The target was the PepSY propeptide domain of an M4 peptidase from Methylophaga lonarensis, possibly one domain of a longer protein. Propeptides of this family are generally thought to keep their protease in check until it matures.

Target sequence: MAMPGTLALADIDHRAARELRLSGKILPLERIIEVVREVKTGIIIETELEFEKGRYIYEVEILDDDGLVWEIELDAATAEILKIELDD

The site combined a helix face, a loop and a strand. The helix supplied Arg31, Glu34, Val35, Glu38 and Val39. The loop from Ala77 to Ile81 crossed beside it, leading into the strand residues Leu82, Lys83 and Ile84, and Leu27 lay at the edge. The surface was therefore greasy in its middle, with acidic residues around it and one notable positive charge, Arg31.

The binder was a nanobody, numbered sequentially along the chain shown rather than by an antibody scheme.

Starting sequence: QVKLQESGGGLVQPGESLTLSCAVSVRVIRFYGMGWYRQAPGKQREMVASIVGKDLINYLDSVKGRFTVSRDNTKNTVKLQMNSLKPEDTAIYYCNAQGVPRGRLYSYWGQGTQVTVSS

Structure prediction before any mutation:
């Protein structure tokens, strides 16, 4: 069972994301997508920006050629991949 | 088996420079991320510099403008040029490489090299 975390798991709205990007706290989404495409082939079907455990995280959902949906989490400031798993 | 070996650490005076090098036993192109972390006594390990993907480079704010990370795919090395060293840069420096073979996340670490900047 997925436990949505604290209320800090609420999606960050696009205005807040823009300010974070302009202040240099997170990378532009297009840079995140470049890293994702280097490690996983498929169609990106969803992206979200979250704050969790003191860091900003991009969550990217990818539909692969086999019809499976994968979730990739990346540190939004550095593009470090934190997690890759099948989305239930 | 992937092996990472750091070199270039040592004792220096403030304001001096060091170049750290990390030799990698496989082609570095296989990794989506490579970089340098450091750990000072009593502190958590922190990212100092990283290269992600083709050309994304990150630096810890306190080292920007002084440190430069680079990757040489021909020599299978990752280097950290450290200029204008300060006592607060004293730490064990670790080379790190990250890959996702077959969709699984793997992280590889070297043994570390000591950098000491006298106070």
């Amino acid at each position: 069972m997925a436990m949505p975390g604290t209320l800090a798991l609420a999606d960050i709205d696009h205005r807040a994301a823009r300010e974070l990007r302009l202040s240099g706290k997170i990378l532009p989404l297009e840079r995140i997508i470049e890293v994702v495409r280097e490690v996983k082939t498929g169609i990106i079907i969803e992206t979200e920006l979250e704050f969790e455990k003191g860091r900003y995280i991009y969550e990217v959902e990818i539909l692969d050629d086999d019809g499976l949906v994968w979730e990739i989490e990346l540190d939004a400031a550095t593009a470090e991949i934190l997690k890759i798993e099948l989305d239930d | 088996q992937v092996k990472l070996q750091e070199s270039g650490g040592g004792l220096v005076q403030p304001g001096e420079s060091l170049t750290l090098s990390c030799a990698v036993s496989v082609r570095v192109i296989r990794f989506y991320g490579m970089g340098w972390y450091r750990q000072a006594p009593g502190k958590q390990r922190e990212m100092v510099a990283s290269i992600v993907g083709k050309d994304l480079i990150n630096y810890l704010d306190s080292v920007k403008g002084r440190f430069t990370v680079s990757r040489d795919n021909t020599k299978n090395t990752v280097k950290l040029q450290m200029n204008s060293l300060k006592p607060e840069d004293t730490a064990i420096y670790y080379c790190n490489a990250q890959g996702v073979p077959r969709g699984r996340l793997y992280s590889y670490w070297g043994q570390g090299t000591q950098v000491t900047v006298s106070s």

All structures and all effects on binding here were computed from models; none has been tested at the bench. "The parent sequence" means the best design so far, the one each mutant was built on and compared with.

In the starting model, the binder's Tyr32 in CDR1 lay against target Val39 and Ile81, and its side chain hydrogen-bonded to the backbone of Ile81. From CDR2, Val52 met Val35 and Ala79, Asp55 formed a salt bridge with Arg31 while sitting near the like-charged Glu34, Leu56 covered Leu27 and Arg31, and Asn58 touched Thr78 and hydrogen-bonded to its backbone. The backbone of Lys54 hydrogen-bonded to Glu38. From CDR3, Gln98 hydrogen-bonded to Glu80, Val100 met Val39 and Ile84, and Leu105 met Ile81 and Leu82.

The first mutant carried leucine 56 to threonine, in CDR2. Relative to the parent sequence, the substitution was predicted to make the interaction with the target weaker. Leu56 had rested on target Leu27 and Arg31; for Thr56 the model settled on no reliable placement. Threonine is smaller and more polar than leucine, so it probably covered this patch less well. The parent sequence stayed as it was.

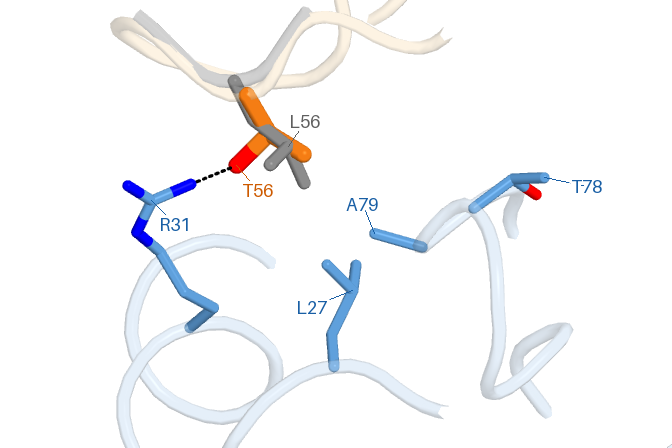
Leucine 56 to threonine, with the old side chain in gray, the new one in orange and target residues Leu27, Arg31, Thr78 and Ala79 in blue. Each close-up shows one of several predicted models, with close polar atoms joined by dashes; only those that persist from model to model count as bonds in the text.

The next mutant carried lysine 54 to arginine, also in CDR2. Note: with it in place, the binder plausibly bound the target the same, as far as the prediction could tell. The contact here came from the residue's backbone, which hydrogen-bonded to Glu38 before and after. Since both side chains are positively charged and neither made a recorded contact of its own, little change seems reasonable. The substitution was not carried forward.

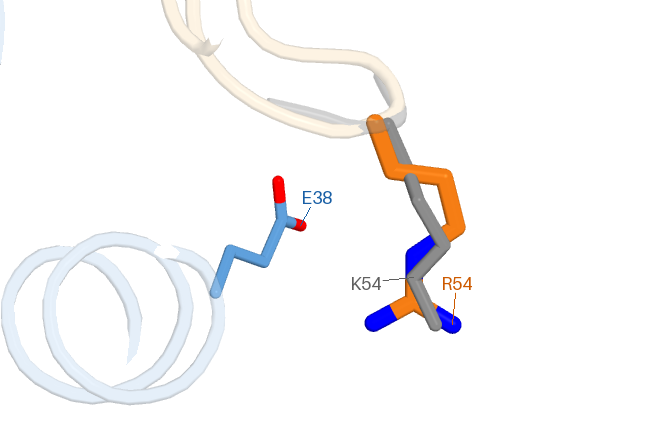
Lysine 54 to arginine, shown beside target Glu38.

Glycine 103 to serine followed, in CDR3. Bearing this substitution, the binder was predicted to bind the target less strongly. Gly103 had only grazed target Ile84, and the serine mutant gave no dependable pose. Serine adds a polar hydroxyl near a greasy residue, which may have been unwelcome, but the contacts are too thin to explain the result. The parent sequence was kept.

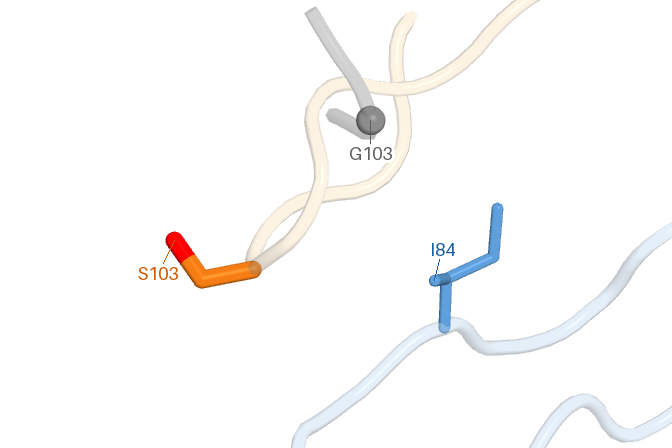
Glycine 103 to serine, with the variant laid onto the earlier design's pose, near target Ile84.

Position 56 was then revisited with leucine 56 to tyrosine. Leucine 56 to tyrosine vs. the parent sequence (predicted binding): advantage to the parent sequence. The leucine's contacts with Leu27 and Arg31 were again the ones at stake, and the tyrosine could not be placed with confidence. Tyrosine is much bulkier than leucine and may not have fitted the space. Leu56 remained.

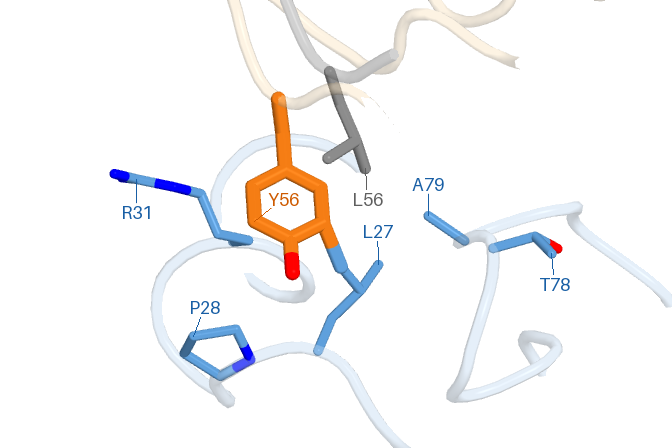
Leucine 56 to tyrosine, with target residues Leu27, Pro28, Arg31, Thr78 and Ala79.

The next mutant took leucine 105 to tyrosine, in CDR3. Predicted affinity for this variant went down. Leu105 had lain against target Ile81 and Leu82, both greasy; no trustworthy position emerged for Tyr105. The larger, partly polar ring was probably a poorer match for that spot than leucine. The parent sequence was retained.

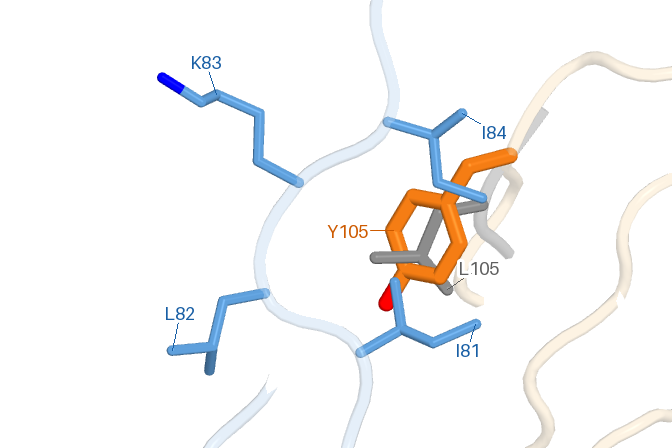
Leucine 105 to tyrosine, with target residues Ile81, Leu82, Lys83 and Ile84.

Asparagine 58 to tyrosine came next, at the far end of CDR2. Versus the parent sequence, this variant was probably an equally good binder by the model's estimate. Asn58 had touched Thr78 and hydrogen-bonded to its backbone; Tyr58 kept the touch but lost the bond. Elsewhere, the binder's Met47 came to rest on Thr78, while the backbone bond from Lys54 to Glu38 disappeared. The larger ring's contact surface may have offset the lost hydrogen bonds. The substitution was not adopted.

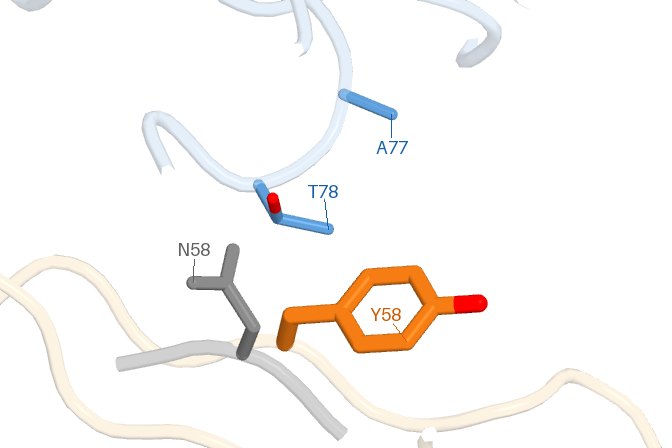
Asparagine 58 to tyrosine, with target residues Ala77 and Thr78.

Isoleucine 29 to proline was a change in CDR1, away from the target. Relative to the parent sequence, it was predicted to make the interaction stronger. Neither Ile29 nor Pro29 made a steady contact with the target, so the contacts do not explain the gain. Proline is more rigid than isoleucine, and an indirect effect on the loop is possible, though nothing recorded demonstrates it. Pro29 was carried forward into a new parent sequence.

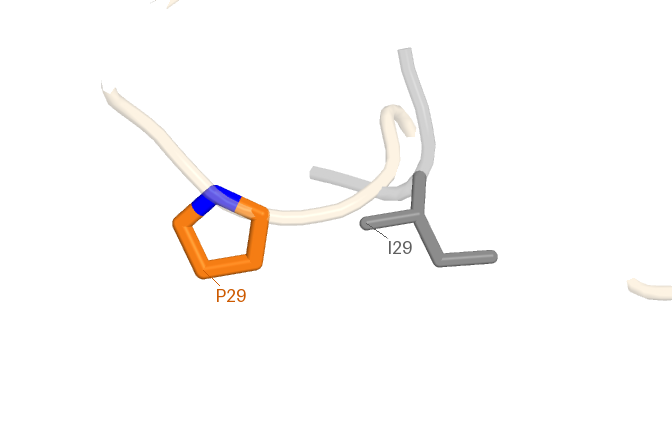
Isoleucine 29 to proline, with the old binder laid onto the new pose; no target residue is close enough to be drawn.

On this new background, leucine 105 to tyrosine was tried again. Note: with it in place, the binder plausibly bound the target worse, according to the prediction. In this parent, Leu105 rested on Ile81 alone, and Tyr105 once more had no reliable placement. The earlier inference still fits: a bulky ring with a hydroxyl probably suited this greasy spot less than leucine. Leu105 stayed.

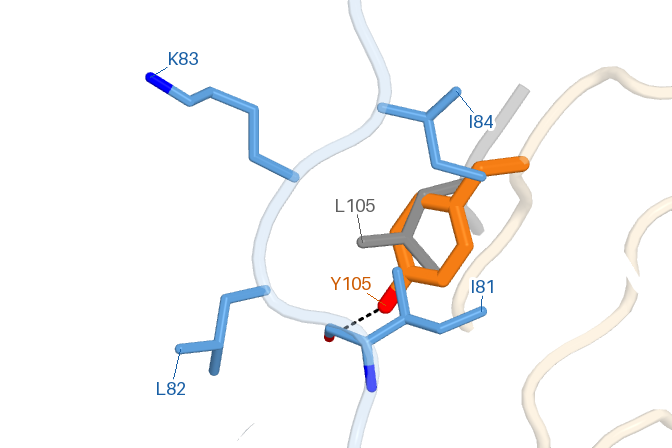
Leucine 105 to tyrosine in the Pro29 background, with target residues Ile81, Leu82, Lys83 and Ile84.

Tyrosine 32 to arginine was a change in CDR1. Bearing this substitution, the binder was predicted to bind the target far less strongly. Tyr32 had covered target Val35, Val39 and Ile81, and its side chain had hydrogen-bonded to the backbone of Ala79. Arg32 gave no dependable pose. A charged side chain probably made a poor replacement for an aromatic ring over such a greasy patch. The parent sequence stood.

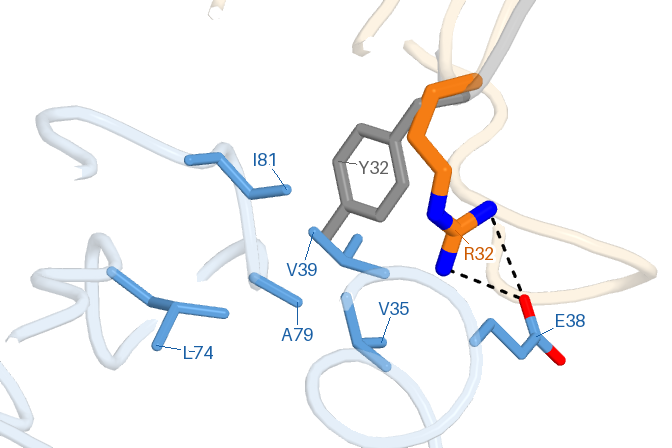
Tyrosine 32 to arginine, with target residues Val35, Glu38, Val39, Leu74, Ala79 and Ile81.

Position 58 returned with asparagine 58 to aspartate. Asparagine 58 to aspartate vs. the parent sequence (predicted binding): a large advantage to the parent sequence. Asn58 had touched Thr78 and hydrogen-bonded to its backbone; Asp58 could not be placed confidently. The two side chains are close in size, so the added negative charge is the likeliest culprit, on a target surface already rich in acids. Asn58 was kept.

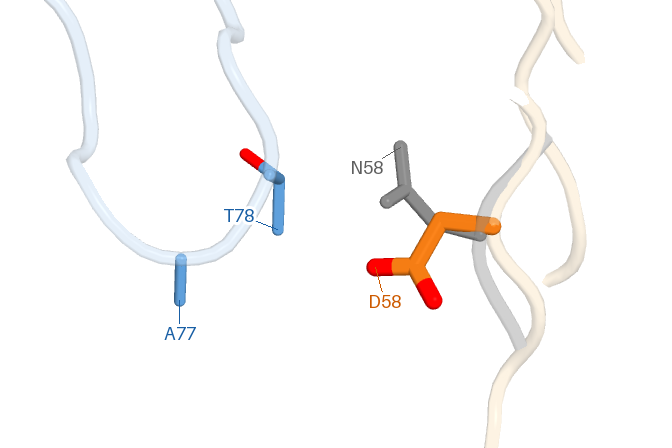
Asparagine 58 to aspartate, with target residues Ala77 and Thr78.

Glycine 53 to leucine was a CDR2 change facing the helix. Predicted affinity for this variant went up. Gly53 had only brushed Glu38, whereas Leu53 lay against Glu34, Val35 and Glu38. The backbone bond from Lys54 to Glu38 and the side-chain bond from Asn58 to the backbone of Thr78 were both lost. The new greasy contact, notably with Val35, probably outweighed them. Leu53 joined Pro29 in the parent sequence.

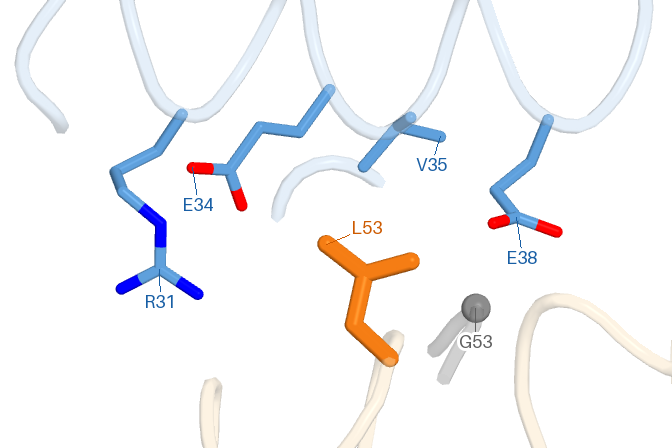
Glycine 53 to leucine, with target residues Arg31, Glu34, Val35 and Glu38.

Leucine 105 to isoleucine then tested a close relative at that position. Versus the parent sequence, this variant was probably the weaker binder, by prediction. Leu105 met Ile81 and Leu82; Ile105 met those and also Lys83 and Ile84. The wider contact does not explain the loss. The two side chains match in size and greasiness but differ in branching, so shape may have mattered. Leu105 remained.

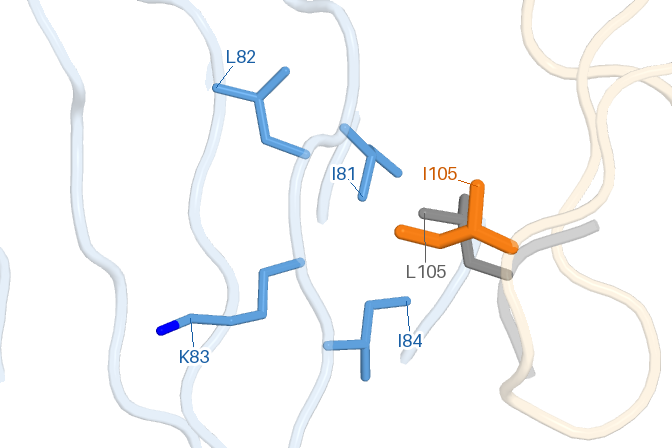
Leucine 105 to isoleucine, with target residues Ile81, Leu82, Lys83 and Ile84.

Glutamine 98 to lysine was a change at the start of CDR3. Relative to the parent sequence, it was predicted to make the interaction stronger. In this parent, Gln98 made only marginal contact with Glu80 and Ile81, while Lys98 settled firmly against Glu80. A positive charge beside a negative one is a plausible source of the gain, though no salt bridge was seen in this model. Lys98 was carried forward with Pro29 and Leu53.

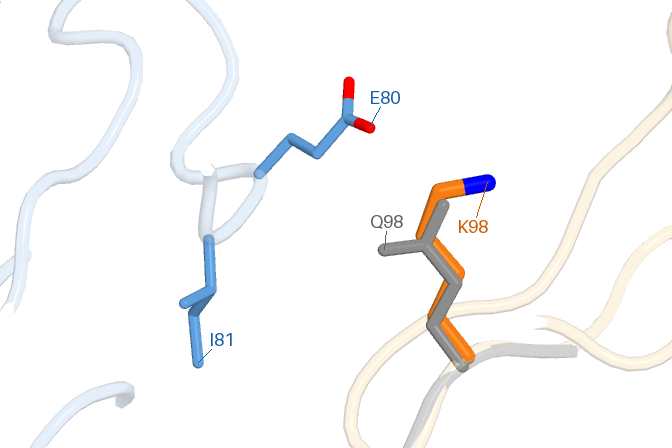
Glutamine 98 to lysine, with target residues Glu80 and Ile81.

Glycine 33 to arginine placed another positive charge in CDR1. Note: with it in place, the binder plausibly bound the target the same, on the model's estimate. Gly33 had made no steady contact; Arg33 lay on Glu80 and formed a salt bridge with it. Lys98 also gained a salt bridge to Glu80, and the binder's Arg30 gained one to Glu38, while Leu105 lost its contact with Leu82. With Lys98 already beside Glu80, a second positive charge there may have added little. The parent sequence was unchanged.

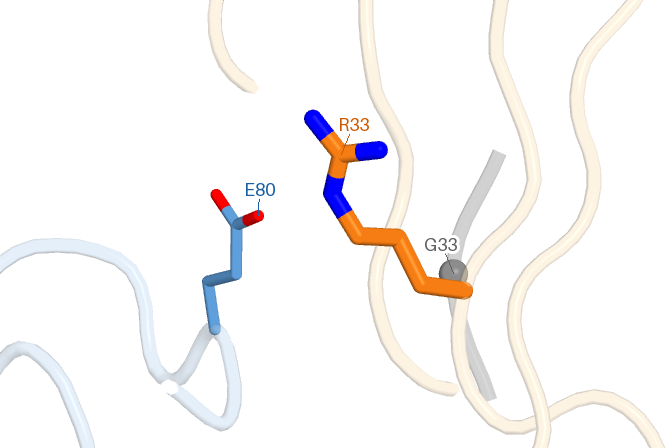
Glycine 33 to arginine, beside target Glu80.

Leucine 56 to tryptophan was the next substitution at that CDR2 position. Bearing it, the binder was predicted to bind the target far less strongly. Leu56 had met Leu27 and Arg31; Trp56 met Arg31 and Glu34 instead. Asn58 regained its bond to the backbone of Thr78, but Val52 lost its contact with Val35 and Asp55 its salt bridge with Arg31. The large ring system probably crowded its neighbours. Leu56 stayed.

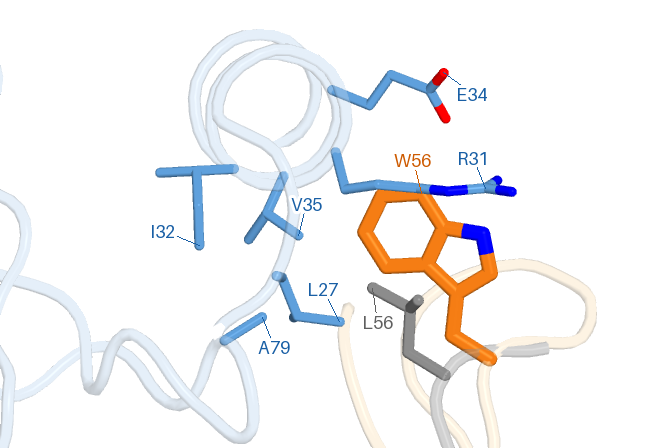
Leucine 56 to tryptophan, with target residues Leu27, Arg31, Ile32, Glu34, Val35 and Ala79.

Tyrosine 32 to arginine was then repeated on the current parent sequence. Tyrosine 32 to arginine vs. the parent sequence (predicted binding): a large advantage to the parent sequence. Tyr32 had covered Val35, Val39 and Ile81 and hydrogen-bonded to the backbone of Ile81. Arg32 instead met Glu38 and Val39 and bonded to the backbone of Glu38. Tyr37 gained a bond to Glu80, Asn58 one to the backbone of Thr78, and Leu105 a contact with Ile84. These gains evidently did not compensate in the model, probably because the aromatic cover over Val35 and Ile81 was gone.

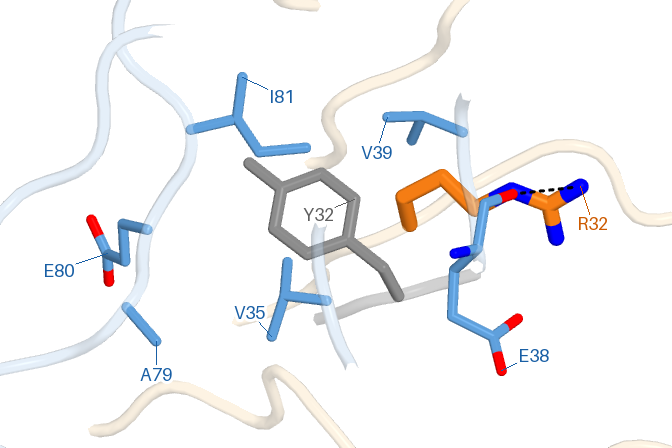
Tyrosine 32 to arginine in the later background, with target residues Val35, Glu38, Val39, Ala79, Glu80 and Ile81.

The best design overall was thus the one carrying isoleucine 29 to proline, glycine 53 to leucine and glutamine 98 to lysine. It was predicted to bind far better than the starting design, and its modeled interface was a confident one.

Final sequence: QVKLQESGGGLVQPGESLTLSCAVSVRVPRFYGMGWYRQAPGKQREMVASIVLKDLINYLDSVKGRFTVSRDNTKNTVKLQMNSLKPEDTAIYYCNAKGVPRGRLYSYWGQGTQVTVSS

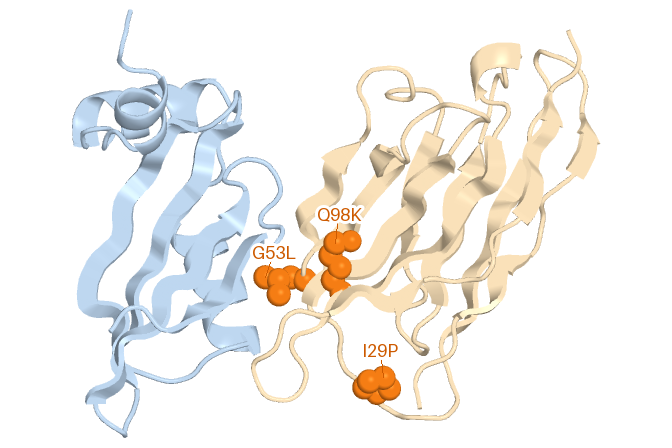
The whole final complex, with the target in pale blue, the binder in pale orange and the side chains that differ from the start as orange spheres.

Taken together, the predictions favored a binder that covers the target's greasy centre and answers its charges at the rim. Tyr32 appeared central: an aromatic side chain over Val35, Val39 and Ile81 was favored, and arginine there was strongly disfavored on both backgrounds. At position 53, leucine against the helix was favored over glycine. At position 56, leucine outdid something smaller and more polar as well as two larger aromatics, which points to a medium-sized greasy side chain. Position 105 also favored leucine; even isoleucine fell short, for reasons the contacts leave open.

For charge, a lysine at position 98 beside Glu80 was favored, while a further arginine at position 33 brought no clear gain. Position 58 tolerated asparagine or tyrosine beside Thr78, but a negative charge there is best avoided. Asp55 kept its salt bridge with Arg31 in the final model, and Val52 and Val100 kept their greasy contacts; none of the three was varied, so their importance is only inferred. Proline at position 29 was favored without touching the target, a reminder that a useful change need not lie at the interface, and that its cause may stay unknown.